Scientist: The target is a peptide-binding protein from Pseudomonadota, possibly just one domain of it: MKKLLRPLTMWLLLMALPVSAWAAPFVATATAGVNLRSGPSTEHSILWNLPVQGYPLQVVEERGDWIRVVDFEGDGGWVAQSLVGPNHALIVTSDNVNLRSGPGTNFDIVAKTNRGVMLTIVKKKGQWLQVDVPGHKGEAWIFNTLCWGE

The starting minibinder is: DDDEDDEKDIEEMMKLLRDISRLEASKSSDPEIEKLYKELRALAEKHGLPPPPEDEDPYYSFGYLWYLVKSFAKRKR

In silico complex, binder last:
Amino acid sequence: MKKLLRPLTMWLLLMALPVSAWAAPFVATATAGVNLRSGPSTEHSILWNLPVQGYPLQVVEERGDWIRVVDFEGDGGWVAQSLVGPNHALIVTSDNVNLRSGPGTNFDIVAKTNRGVMLTIVKKKGQWLQVDVPGHKGEAWIFNTLCWGE
Amino acid sequence: DDDEDDEKDIEEMMKLLRDISRLEASKSSDPEIEKLYKELRALAEKHGLPPPPEDEDPYYSFGYLWYLVKSFAKRKR
């Protein structure tokens, strides 16, 4: 019993370590109008046509030149790797979320934002993300558990 | 009927978002962009969706408006 499981266990642990170290990364649509398909080739039907360039997606599976991705709501499909690139944005995951003047709850609330809003990430400090808010003068910071895509 | 009309409006909103995003990514100053925004605003208002702000960064408006359009589309399924 143990001799059959020990070699398999050691092998599984080695294979699992690389997977664990490769936490599901985020990418973004590289162009407007990116197709997400039902499978990893152009022969598969289109499930979604993502209209917005720079939209964050999470990689959940890779197969050759294709990756399977999901959005912040779990909707997704297969996309050609050439149609995605580095992600620079987050999606706000709740309504009525505070944006603050600095990285902490002791900083003033400067604006509110809502679920589904996409914001460019400027930098990170601990669990706080500085974001670019169009039309806002000064810094804006959001807590990372209220975000998706970092 | 109502479902067919809604589906056509959803398709048009998606097309408008795509066209605007493409033009702005190419850094176009084409006056067509303003026309496309007006059409998108009209469709958003017709369906009770918050319209894109006229004076805000289109990148910010696009992400949120896409979320609203997608949410609207999913409710019609």

Where do they meet?

Colleague: The binder's first helix lies against the target's Ala32, Gly33, Asn49, Pro51 and Gln53. Its third helix covers a largely hydrophobic surface including Trp48, Val52, Tyr55 and Val117, and reaches the acidic Asp71, Glu73 and Asp75. The loop before that helix extends toward the target's Leu119 and Pro134. All structures and outcomes here are computed predictions, not measurements.

Scientist: Each round mutates the template, the best design so far. Assume Y59W is introduced. Is binding predicted to drop?

Colleague: No, it's predicted to stay level. In the binder's loop, Tyr59 only grazes the target's Gln53 and Met118, and tryptophan finds no stable contact. Nearby, binder Asp57 loses contact with target Pro134, and binder Tyr60 with target Leu119. The template keeps tyrosine.

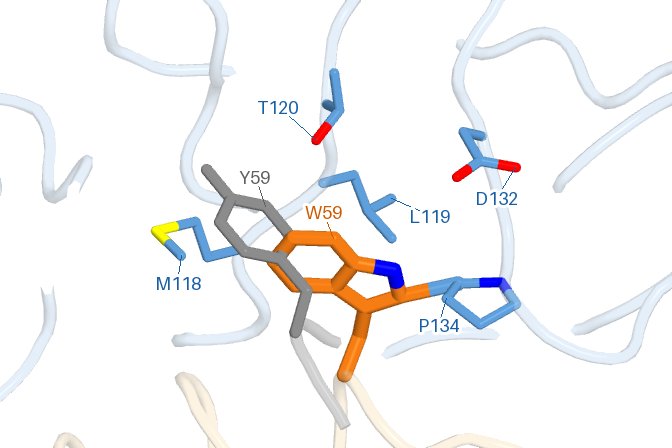
Y59W near target Met118, Leu119 and Pro134, with the old binder laid onto the new pose, the old side chain gray, the new one orange and target residues blue. Dashes in these pictures mark polar contacts in a single prediction; the text counts only contacts that most of the models share.

Scientist: Is predicted binding preserved, improved or reduced following K70R?

Colleague: Reduced, so lysine stays. From the third helix, Lys70 rests against the target's Trp48 and Asp75 and forms salt bridges with Asp71, Glu73 and Asp75. Arginine keeps the bridges and the Trp48 contact but no longer packs against Asp75. Its broad, flat tip may fit this acidic cluster less well than lysine's compact amine.

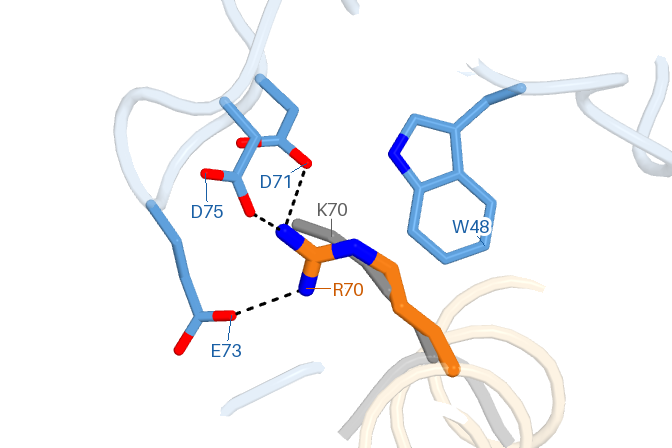
K70R with target Trp48, Asp71, Glu73 and Asp75.

Scientist: Tell me whether R77K affects binding.

Colleague: It doesn't appear to in the prediction. Arg77, the binder's last residue, just brushes the target's Trp48, and lysine makes no lasting contact. There seems little to lose here, and the template is unchanged.

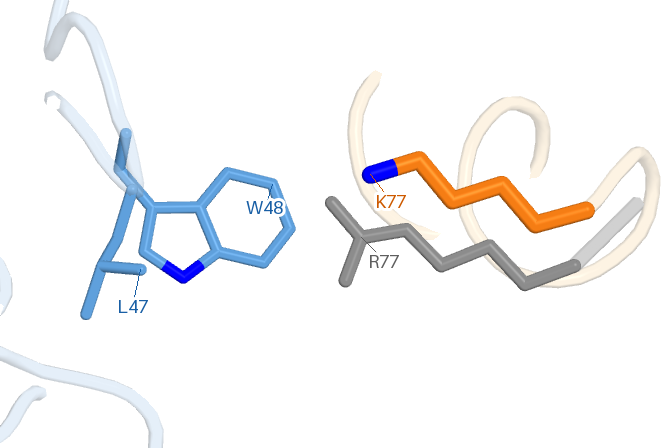
R77K near target Leu47 and Trp48.

Scientist: Suppose we make A25V. Is binding expected to drop?

Colleague: No, it's expected to hold steady. Ala25, in the first helix, scarcely reaches the target's Gln53, while the larger valine packs against it. A small hydrophobic contact with a polar residue may be worth little. Alanine stays.

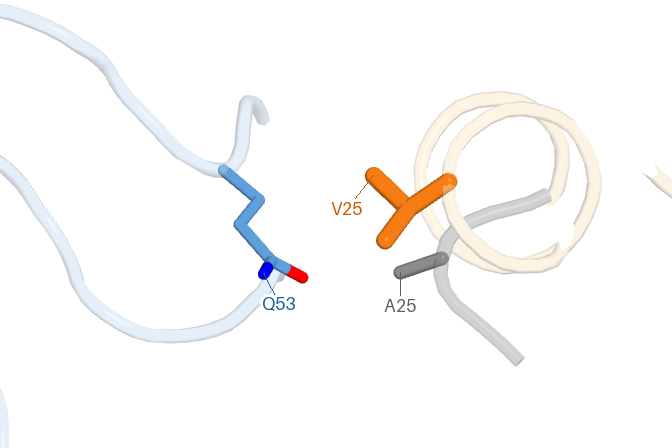
A25V beside target Gln53.

Scientist: With F62L, is modelled binding preserved, improved or reduced?

Colleague: Improved, and this becomes the template. Both phenylalanine and leucine pack against the target's Val52 from the third helix, so the contacts alone don't explain the gain. A smaller, flexible hydrophobic side chain may settle against valine more easily than a rigid ring.

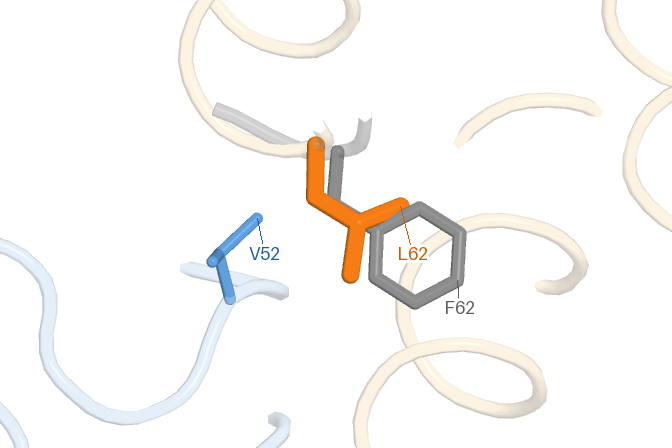
F62L beside target Val52.

Scientist: Does S71R affect binding?

Colleague: Not noticeably, by the prediction. The binder's Ser71, in the third helix, has no stable partner. Arginine could pair with the target's Glu73 but only skims it, and binder Tyr64 loses its backbone hydrogen bond to target Gly116. Serine stays.

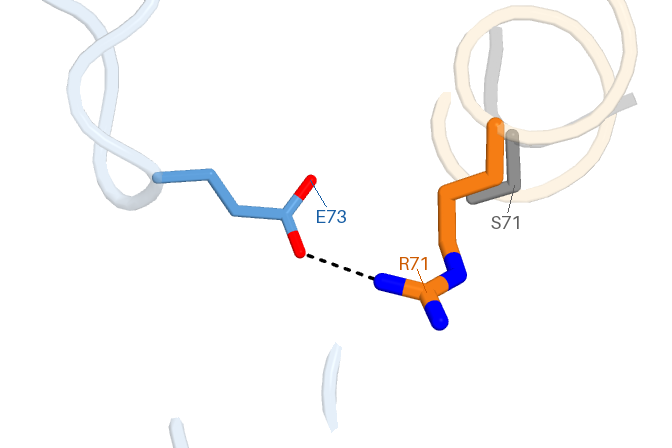
S71R near target Glu73.

Scientist: Assume E45K is introduced. Does predicted binding fall?

Colleague: No, it stays level. Neither charge makes steady contact with the target from this spot in the second helix. Elsewhere, binder Tyr59 gains hydrogen bonds to the backbone of target Lys112 and Thr113 and packs against Thr113, without apparent benefit. The mutation isn't kept.

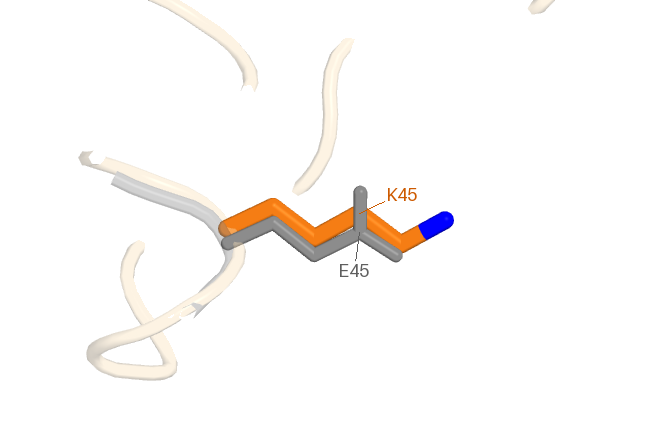
E45K, with no target residue close enough to draw.

Scientist: Is binding expected to be preserved, improved or reduced following M14A?

Colleague: Preserved. Met14, in the first helix, lies against the target's Asn49, while alanine only grazes Pro51. Binder Arg18 picks up target Ala32 and binder Tyr59 picks up Thr113, while the backbone bond to target Gly116 goes. Methionine's contact looks dispensable, though the template retains it.

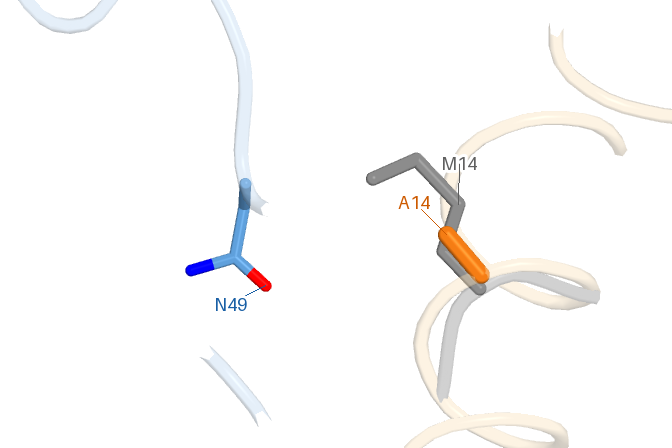
M14A near target Asn49.

Scientist: Tell me whether R22Y changes binding.

Colleague: The prediction suggests it doesn't. In the current template, this first-helix arginine makes only glancing contact with the target's Ala32, and so does tyrosine. Neither charge nor ring seems to matter so near the edge. Arginine stays.

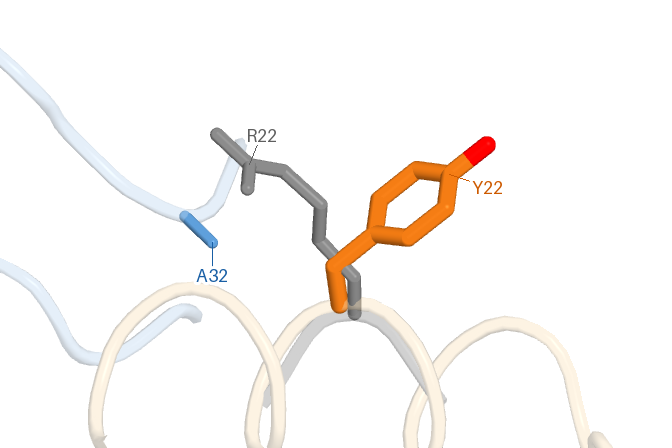
R22Y near target Ala32.

Scientist: Suppose Y64W goes in. Is binding predicted to drop?

Colleague: No, it's predicted to remain about the same. Either aromatic residue in the third helix covers the target's Gly116 and Val117 and makes the backbone hydrogen bond to Gly116. Binder Tyr59 gains contact with target Thr113, but the larger ring itself finds no new partner. Tyrosine stays.

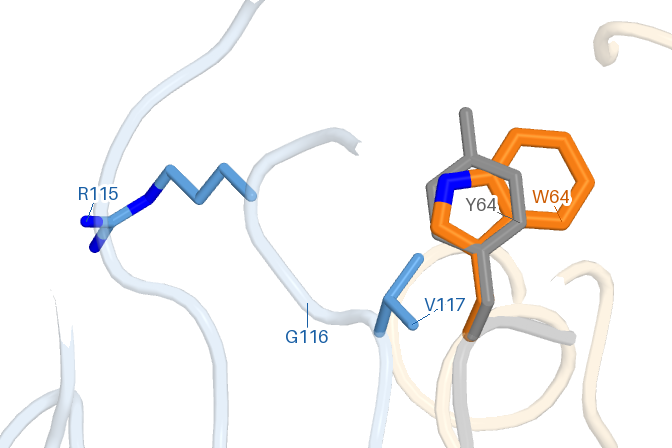
Y64W with target Arg115, Gly116 and Val117.

Scientist: After L17Y, is predicted binding preserved, improved or reduced?

Colleague: Greatly reduced, so leucine stays. Leu17 sits against the target's Pro51 from the first helix. Tyrosine touches both Pro51 and Val52, but more contact needn't mean a better fit. Its long ring and polar hydroxyl may be hard to accommodate in a hydrophobic spot that suits leucine.

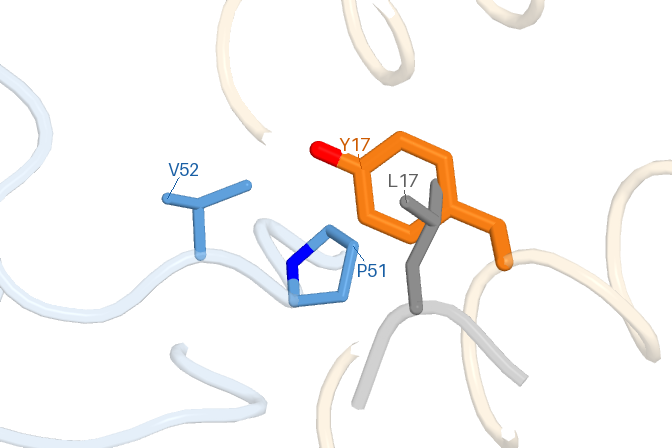
L17Y with target Pro51 and Val52.

Scientist: Does R77L affect binding?

Colleague: It doesn't appear to in the model. Leucine gives up arginine's faint contact with the target's Trp48, as lysine does. The binder's end seems indifferent to whether this residue is charged or hydrophobic, and the template is unchanged.

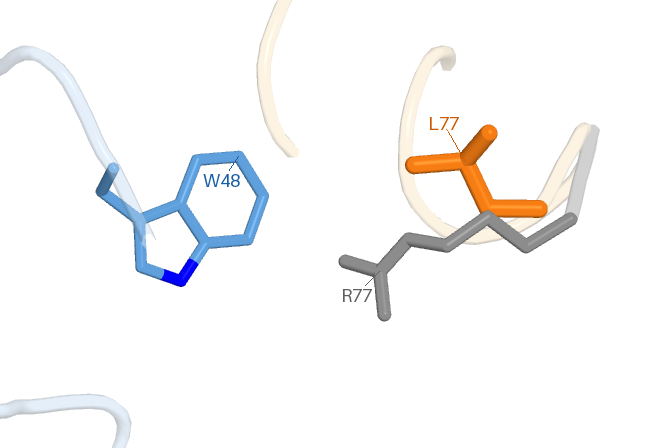
R77L near target Trp48.

Scientist: Assume P31A is introduced. Is binding expected to drop?

Colleague: No, it's expected to rise, giving a new template that also carries F62L. Neither residue makes steady target contact from the second helix. Yet binder Tyr59 gains packing against the target's Thr113, Val117 and Leu119, while binder Tyr64 loses its backbone bond to Gly116. Replacing a rigid proline may let the fold adjust and seat the loop better, but that is an inference.

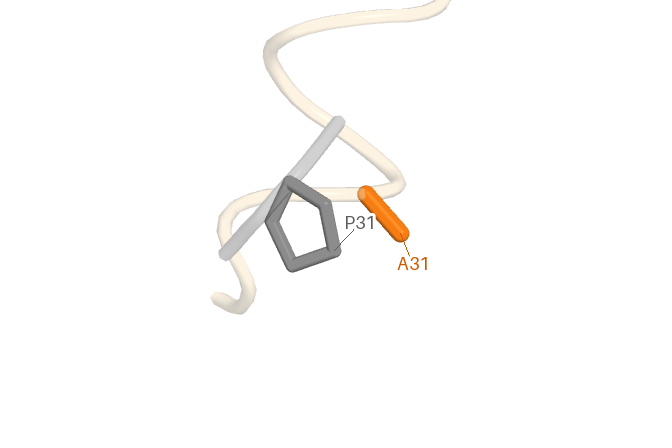
P31A, with no target residue within drawing range.

Scientist: Is modelled binding preserved, improved or reduced following G63I?

Colleague: Sharply reduced, so glycine stays. In the third helix, Gly63 lies just within reach of the target's Val52, Tyr55, Gly116 and Met118. Isoleucine presses against Val52, Tyr55 and Met118, and binder Ser61 loses its hydrogen bond to the Met118 backbone. Binder Ser21 and Arg22 gain contact with target Val52 and Ala32, respectively. The branched side chain probably wedges apart surfaces that glycine lets approach closely.

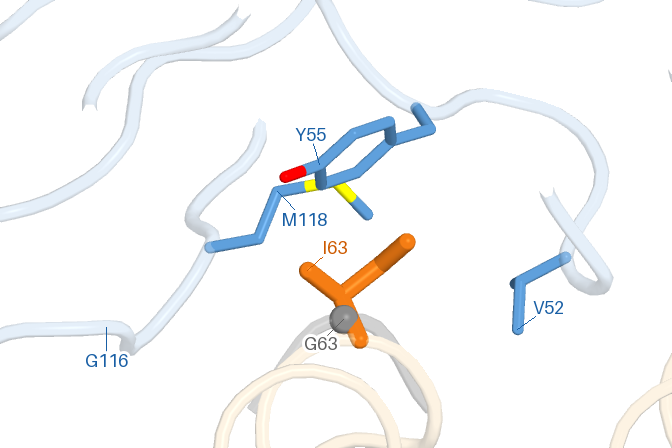
G63I among target Val52, Tyr55, Gly116 and Met118.

Scientist: Tell me whether W66F affects binding.

Colleague: It seems to: predicted binding weakens. From the third helix, Trp66 spans the target's Trp48, Leu50, Pro51 and Tyr55. Phenylalanine gains Val52 but loses Trp48, suggesting that one ring is too small for this patch. Binder Met14 gains target Pro51, while the loop loses contacts with target Leu99, Val117 and Pro134. Tryptophan stays.

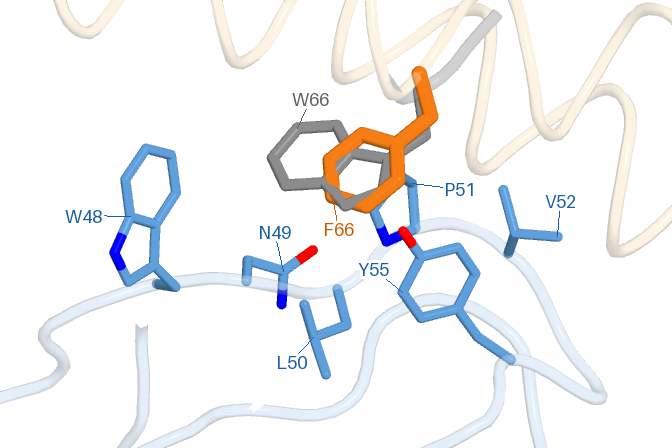
W66F with target Trp48, Leu50, Pro51, Val52 and Tyr55.

Scientist: Suppose we make Y60F. Is binding predicted to drop?

Colleague: Yes, it's predicted to drop, so tyrosine stays. The binder's Tyr60 no longer makes steady target contact in this template, and neither does phenylalanine. But without the hydroxyl, neighbouring Pro58 loses the target's Val133 and Pro134, and binder Tyr59 loses Val117, although the backbone bond to target Gly116 returns. The hydroxyl may help hold the loop in shape.

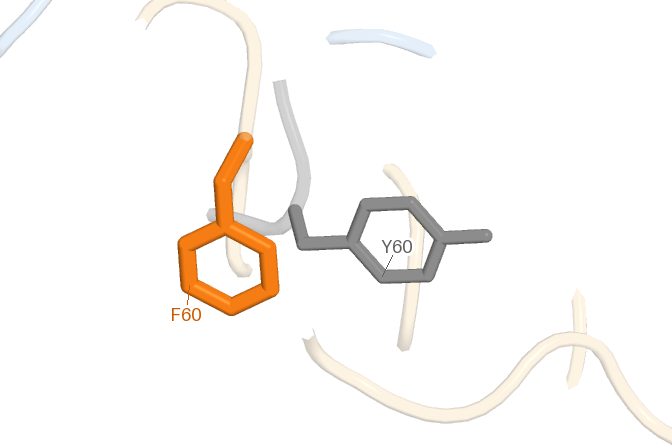
Y60F, with no target residue near enough to show.

Scientist: Which design is best overall?

Colleague: The one carrying F62L and P31A, predicted to bind far better than the start, with a confidently modelled interface: DDDEDDEKDIEEMMKLLRDISRLEASKSSDAEIEKLYKELRALAEKHGLPPPPEDEDPYYSLGYLWYLVKSFAKRKR

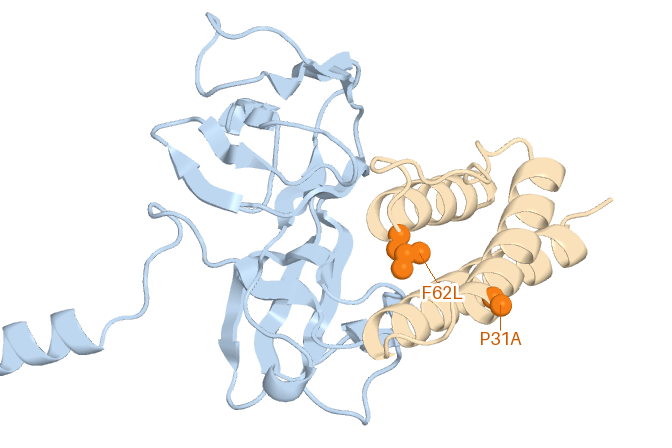
The final complex, with the target pale blue, the binder pale orange and side chains that differ from the start as orange spheres.

Scientist: So what does this target want from a binder?

Colleague: The predictions favor a closely fitted hydrophobic core. That means binder Trp66 across the target's Trp48, Leu50, Pro51 and Tyr55, leucines at 17 and 62 against Pro51 and Val52, and glycine at 63 to leave room. Either tyrosine or tryptophan at 64 covers the target's Gly116 and Val117. The acidic cluster prefers lysine to arginine at binder position 70.

In the binder's loop, Pro58 and Tyr59 cover the patch around target Val117, Leu119 and Val133, and Ser61 bonds to the Met118 backbone, apparently helped indirectly by Tyr60 and Ala31. Binder Arg18 and Ser21 hydrogen-bond to target Asn49 and Gln53, Tyr67 rests on target Phe72 and Arg115, and Lys74 pairs with target Asp75, though those roles go untested.

The substitutions tried at binder positions 14, 22, 25, 45, 71 and 77 make little predicted difference. The predictions argue against adding bulk at 17 or 63, shrinking the ring at 66, or removing the hydroxyl at 60.